The target is ThiS from Eubacteriales, a small sulfur-carrier protein of thiamine biosynthesis. The site is a patch of strand and loop where hydrophobic side chains lie beside glutamates, and the binder is a nanobody. Every structure and every verdict on binding here comes from computation, not from experiment.

Target sequence: MICINGEMKEGYDEKSLAYMIEQEGFNISRIATEINGEIISKKQYNETILHSGDSIEVVSFVGGG

Starting nanobody: QVQLQESGGGLVQAGGSLRLSCAVSGIPSGINRTYWYRQAPGKQRELVAIIDRKGNTAYADSAKGRFTISRDNTKNTVYLQMDNLKPEDTAVYYCNARSKYDSYWGQGTQVTVSS

Modelled complex:
């Protein structure tokens, strides 16, 4: 299990961050993503693998929509 | 006990610059990222910029190209350099320091940009 914005989710262990962003429906152009308190650049989303116990925060910037 | 103090706000003409500082005092247990937010009167607080312990950054579209977040590890201080300021940048600016379990806020510093 991983934690996304404080909510536990199954099915993301050993999946890419890009996969998780897509499945959860986040707007990649309006977010920043932190794994265990470290910002992950969007260039790294496809190669970044999630592991059980990861804490992911997806934060939104105001200014769109 | 962790305390944050913002400084560097003030009145500036459009096109001008300000540098905000967020100084952290106390024992900052596990703080690994710092955020700058702003809130204009009658508006919701909005995230402006983020910096993590390694120096990675992210910016709101309204700030990109004009604002630069940085940190001085020797002074436990995070800065927000604001260039080419516009009247719509008028707001109270808050720093927010976060750890895994805790979040700390400063009292805010007023930035006023006159046309």
């Amino acid at each position: 299990m991983i934690c996304i914005n404080g909510e536990m989710k199954e099915g993301y262990d050993e999946k890419s961050l890009a996969y998780m962003i897509e499945q959860e429906g986040f707007n990649i152009s309006r977010i920043a993503t932190e794994i265990n308190g470290e910002i992950i650049s969007k260039k790294q989303y496809n190669e970044t693998i999630l592991h059980s116990g990861d804490s992911i925060e997806v934060v939104s910037f105001v200014g769109g929509g | 006990q962790v305390q944050l103090q913002e400084s560097g706000g003030g009145l500036v003409q459009a096109g001008g610059s300000l540098r905000l500082s967020c100084a952290v005092s106390g024992i900052p247990s596990g703080i690994n990222r710092t955020y700058w937010y702003r809130q204009a009167p009658g508006k919701q607080r909005e995230l402006v910029a983020i910096i993590d312990r390694k120096g990675n950054t992210a910016y709101a579209d309204s700030a990109k190209g004009r604002f630069t977040i940085s940190r001085d590890n020797t002074k436990n201080t995070v800065y927000l350099q604001m260039d080419n300021l516009k009247p719509e940048d008028t707001a109270v600016y808050y720093c927010n320091a976060r750890s895994k379990y805790d979040s700390y806020w400063g009292q805010g510093t007023q930035v006023t940009v006159s046309s």

Numbering runs sequentially along each chain, not by an antibody scheme. At the start, binder L47, I50, A58 and A60 gather around target F61, while binder R33, K54 and R98 form salt bridges with target E34, E38 and E57, respectively. This design is the first lead, and each step makes replacements in the current lead.

## Step 1: Y35W/R98L

After Y35W/R98L, the binder is predicted to lose much affinity relative to the current lead. Binder Y35 in CDR1 hydrogen-bonds to target E34, and R98 in CDR3 pairs with target E57. Tryptophan lacks the hydroxyl and leucine the charge, so either could explain why the variant finds no reliable pose.

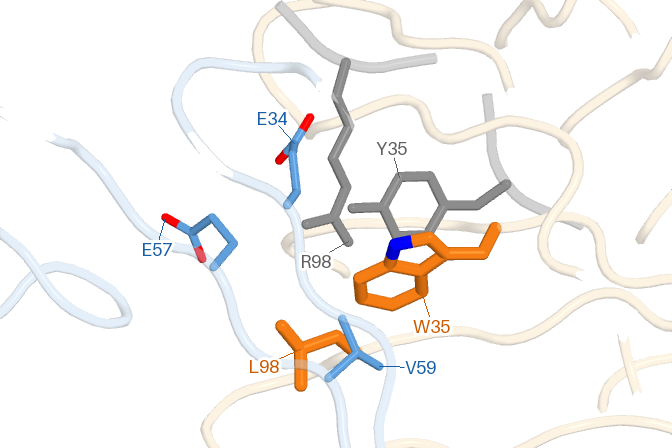
Y35W/R98L near target E34, E57 and V59, with old side chains gray, new ones orange and target residues blue. Throughout, dashed lines are the polar contacts of just the one model drawn; some don't hold up in repeat predictions, and the text doesn't count them.

## Step 2: K54Y/Y59V

On this prediction, K54Y/Y59V would make binding much weaker. Both lie in CDR2, where K54 packs and pairs with target E38 and Y59 only grazes target F61. Losing the charge pair is the more obvious suspect, but the replacements come together and the variant cannot be placed with confidence.

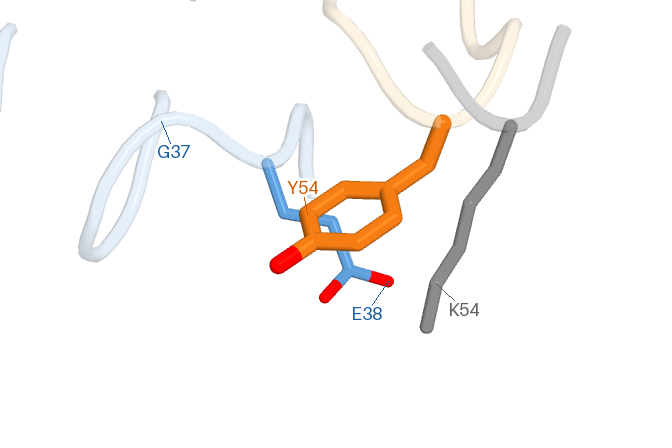
K54Y beside target G37 and E38.

## Step 3: N32T/A58F/R98K

The binder with N32T/A58F/R98K is expected to bind far less avidly than the current lead. Binder N32 in CDR1 brushes target N36 and G37, A58 in CDR2 rests on target F61, and R98 pairs with target E57. Lysine keeps the charge, whereas phenylalanine adds considerable bulk. No dependable pose emerges to show which matters.

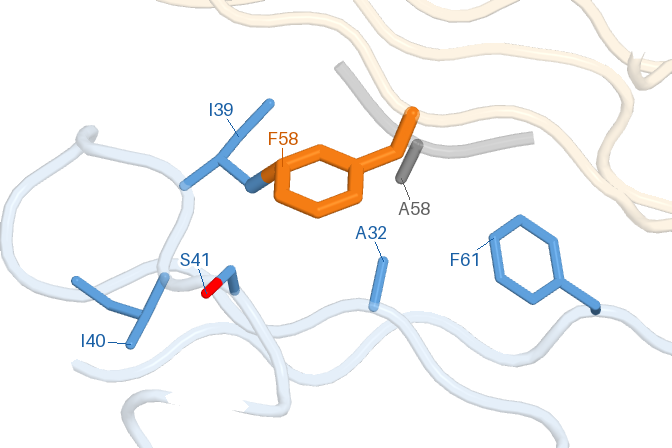
A58F with target A32, I39 and F61.

## Step 4: N32T

With N32T alone, predicted affinity is about level with the current lead, which stays. Threonine skims target G37, where asparagine skims both N36 and G37. Exchanging small polar residues at the rim seems to matter little, so N32T by itself does not explain step 3.

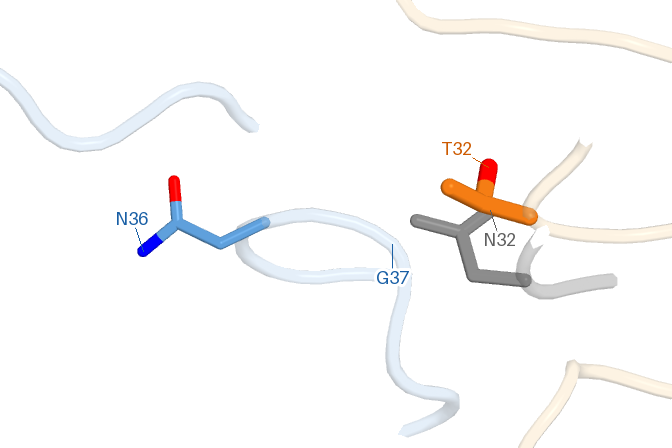
N32T beside target N36 and G37.

## Step 5: A58Y

On this prediction, A58Y would weaken binding sharply. Alanine's methyl group sits against target F61, and with tyrosine the complex has no trustworthy arrangement. The ring may be too large for this pose, or its hydroxyl may be awkward to bury.

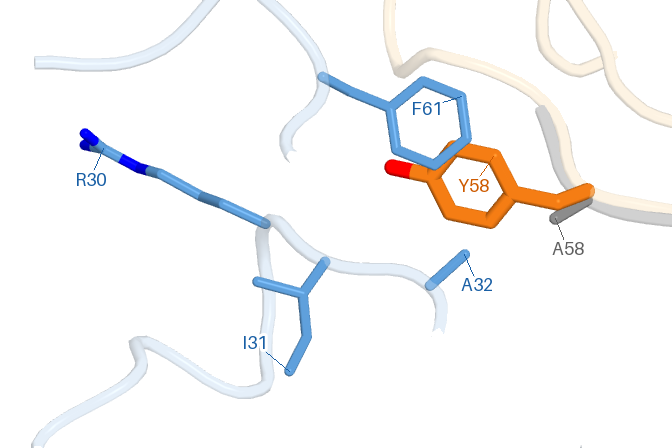
A58Y laid onto the lead's pose, near target R30, I31, A32 and F61.

## Step 6: Y35T/I50F

The binder with Y35T/I50F should, by prediction, bind far less avidly. Threonine is probably too short to keep Y35's hydrogen bond to target E34. In CDR2, I50 fits against target I39 and F61, where a rigid ring could crowd the packing. The pose is too uncertain to separate these effects.

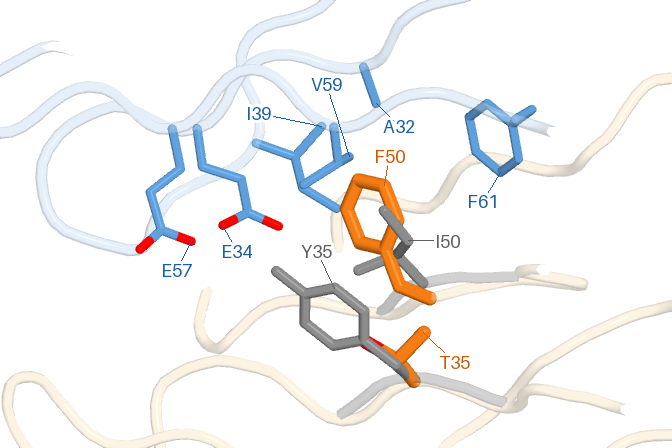
Y35T/I50F laid onto the lead's pose, near target E34, I39, V59 and F61.

## Step 7: I50L/D52Y

After I50L/D52Y, the binder shows a large computed loss of affinity and no settled pose. Binder D52 in CDR2 packs on target E38 and I39 and hydrogen-bonds to the I39 backbone. Tyrosine is unlikely to reproduce that short-range bond, although leucine's different branching at position 50 may also contribute.

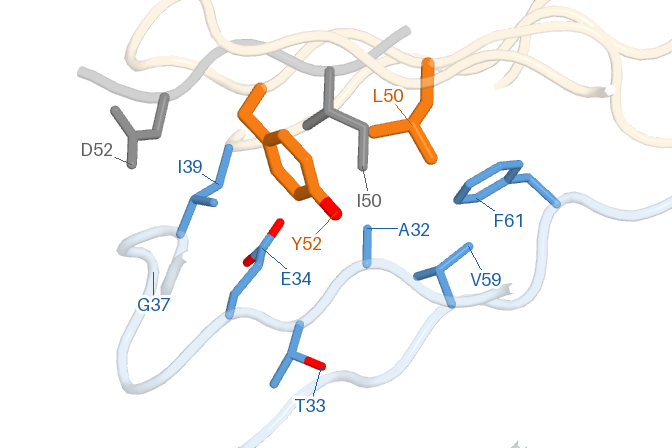
I50L/D52Y with target E34, G37, I39 and F61.

## Step 8: A58F

On this prediction, A58F alone would make binding much weaker. Alanine's contact with target F61 gives way to an unresolved pose. Phenylalanine has no hydroxyl, so bulk is the likelier problem in this background, here and in step 5. This replacement could also account for step 3.

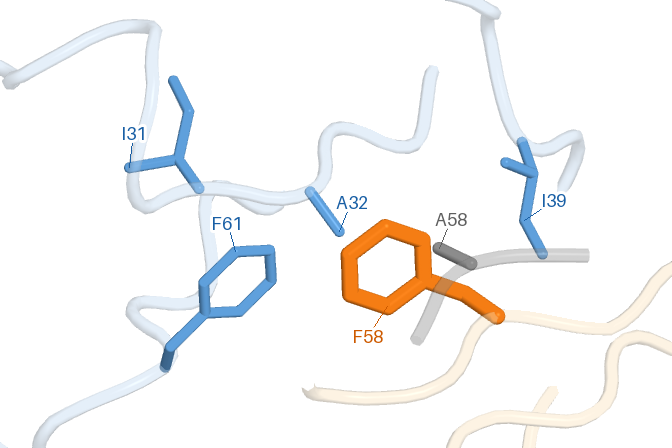
A58F near target I31, A32, I39 and F61.

## Step 9: D52H/N56V/Y59V

The binder with D52H/N56V/Y59V is expected to bind much less avidly. These CDR2 replacements alter D52's bond to the target I39 backbone, N56's packing on I39 and Y59's glancing contact with target F61. With no credible pose, none can be singled out, though D52 is again involved.

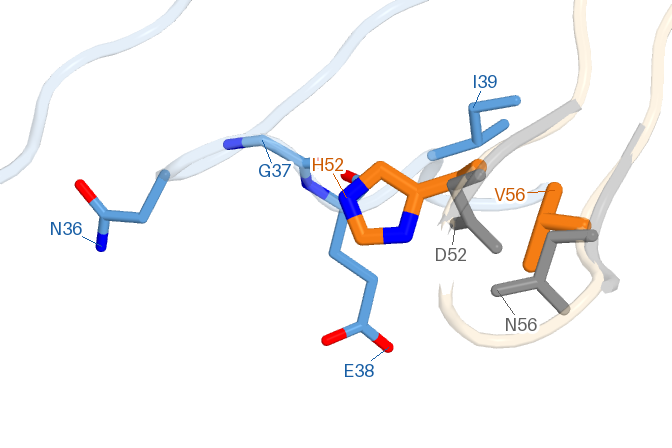
D52H and N56V laid onto the lead's pose, near target G37, E38 and I39.

## Step 10: P28V/N32T/R98K

After P28V/N32T/R98K, the binder gains predicted affinity and becomes the current lead, carrying all three forward. Position 28 in CDR1 has no lasting target contact before or after, and T32 only brushes target G37. K98 does not steadily keep arginine's salt bridge to target E57. The contacts therefore do not explain the gain. Since N32T alone is about neutral, P28V, R98K or the combination is presumably responsible.

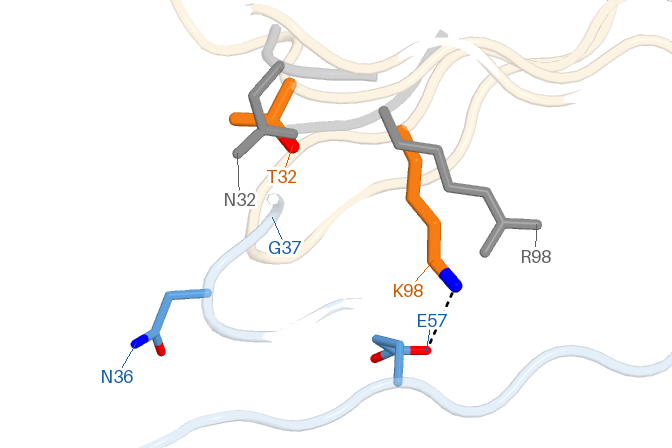
N32T and R98K with target N36, G37 and E57.

## Step 11: G30S/R33G

On this prediction, G30S/R33G would make binding stronger, and both CDR1 replacements join the current lead. Position 30 makes no consistent contact either way. R33 packs on target E34 and G37 and forms a salt bridge with E34, which glycine scarcely reaches.

The pose shifts. Binder Y35 now packs on target V59, framework L47 meets target S60, and binder R53 forms a backbone-to-backbone hydrogen bond with target G37, while binder N56 leaves target I39. Removing a long side chain may allow a fit worth more than its salt bridge, though G30S could share the credit.

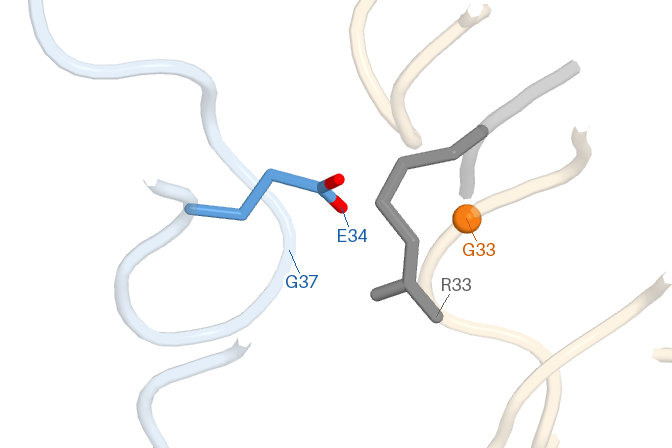
R33G beside target E34 and G37.

## Step 12: I50A/Y101F

The binder with I50A/Y101F is predicted to bind far less avidly than the current lead. Here I50 packs on target F61, and Y101 in CDR3 on target C3 and M8. Alanine could leave a cavity, while phenylalanine keeps the ring and drops only the hydroxyl. That points toward I50A, but the variant has no reliable pose to confirm it.

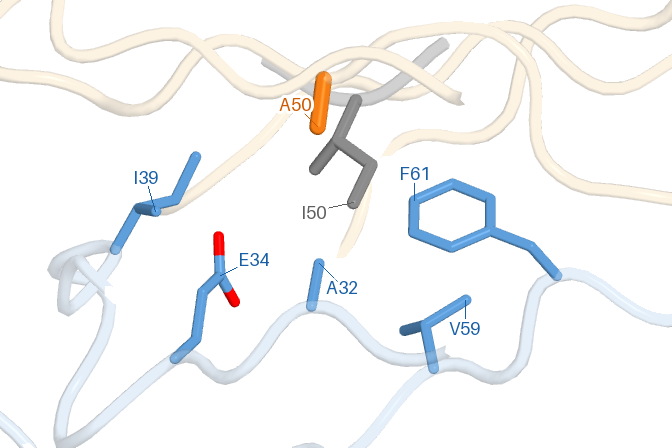
I50A with target A32, I39, V59 and F61.

## Step 13: T32N/T34N/Y101D

After T32N/T34N/Y101D, predicted affinity falls below the current lead's. The restored N32 packs on target G37, and binder position 34 in CDR1 still has no steady contact. D101 loses tyrosine's packing on target C3 and M8, and binder Y35 loses target V59. A small charged group suits that sulfur-containing, largely nonpolar patch poorly, a plausible but unisolated cause.

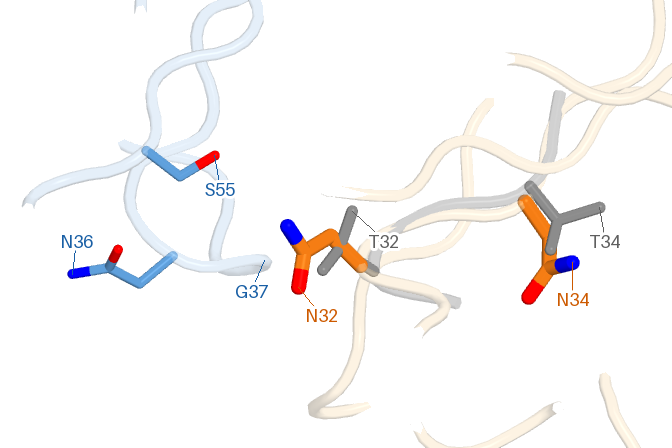
T32N and T34N with target N36, G37 and S55.

## Step 14: D52G

On this prediction, D52G would make binding much weaker. Glycine only grazes target E34 and G37, giving up aspartate's packing on target E38 and I39 and its bond to the I39 backbone. Binder N56 takes over packing and hydrogen bonding at I39, but binder L47 loses target S60 and A58 loses target F61. This lone replacement suggests that D52 helps position the wider interface.

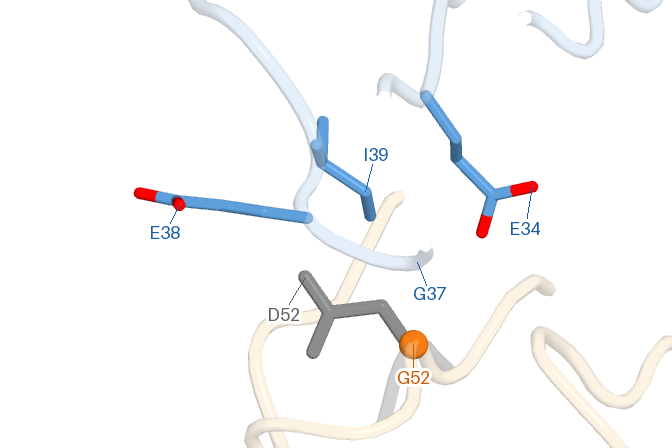
D52G with target E34, G37, E38 and I39.

## Step 15: I50Q/D52N/Y59P

The binder with I50Q/D52N/Y59P is expected to bind far less avidly. Glutamine brings a polar group to I50's contact with target F61, asparagine removes D52's charge beside the target I39 backbone, and proline may distort the strand where Y59 skims F61. Any of these could explain the lack of a convincing pose.

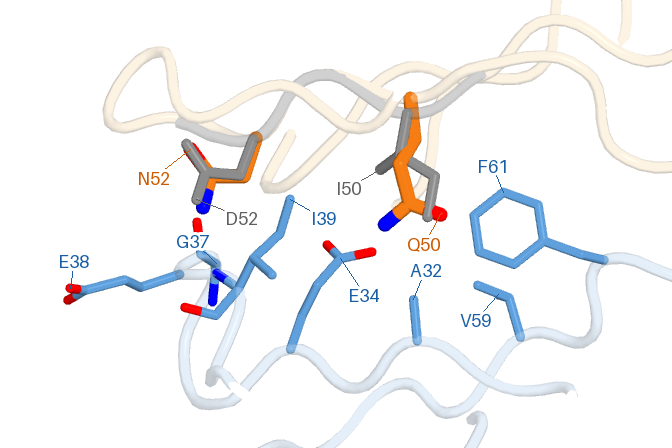
I50Q and D52N laid onto the lead's pose, near target E38, I39 and F61.

## Step 16: A58F

After A58F, the binder gains predicted affinity and becomes the current lead. Where alanine touches only target F61, phenylalanine packs on both A32 and F61. The framework also engages the target's tail: binder Y37 packs on G64, Q44 packs on V62, and R45 makes a backbone-to-backbone hydrogen bond with G63. Binder L47 loses target S60, and I50 and A60 lose target F61.

The same replacement is strongly unfavorable in step 8. The intervening changes, perhaps through the shifted pose, appear to make room for the ring.

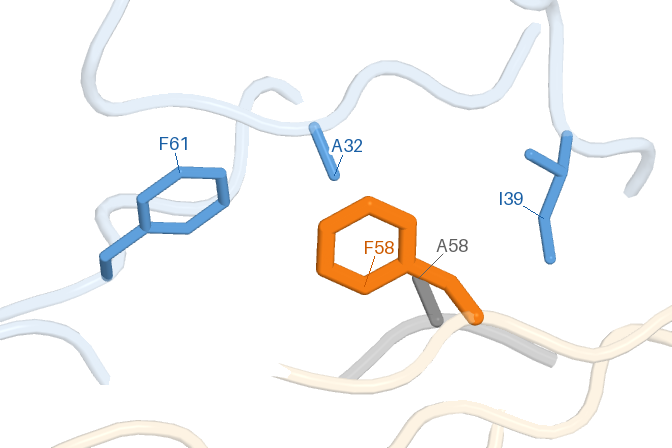
A58F with target A32, I39 and F61.

## What ThiS wants from a binder

The best design carries P28V/G30S/N32T/R33G/A58F/R98K. It has a confidently modelled interface and is predicted to bind far better than the start.

Final nanobody: QVQLQESGGGLVQAGGSLRLSCAVSGIVSSITGTYWYRQAPGKQRELVAIIDRKGNTFYADSAKGRFTISRDNTKNTVYLQMDNLKPEDTAVYYCNAKSKYDSYWGQGTQVTVSS

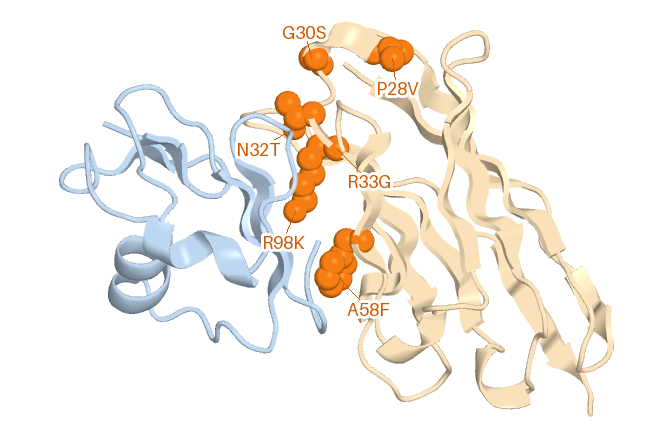
The final complex, with the target pale blue, the binder pale orange and side chains that differ from the start as orange spheres.

The predictions favor hydrophobic cover for target A32, I39, V59 and F61, supplied by binder L47, I50, F58 and the ring of Y35. Around it, binder Y35 hydrogen-bonds to target E34, and lysines 54 and 98 pair with target E38 and E57, the latter bridge appearing in the final complex. Binder Y101 covers target C3 and G6, while the framework lies along the target's tail. The best-supported single requirement is aspartate at binder position 52, bonded to the target I39 backbone.

The predictions argue against replacing D52 and, less directly, against changing Y35, I50, K54 or Y101, which are only altered alongside other residues. They do not favor keeping every salt bridge, since glycine at binder position 33 accompanies a better fit. An aromatic ring at position 58 is disfavored in the starting design, yet phenylalanine is favored there after the CDR1 and CDR3 changes, so a side chain has to be judged in the pose it will occupy.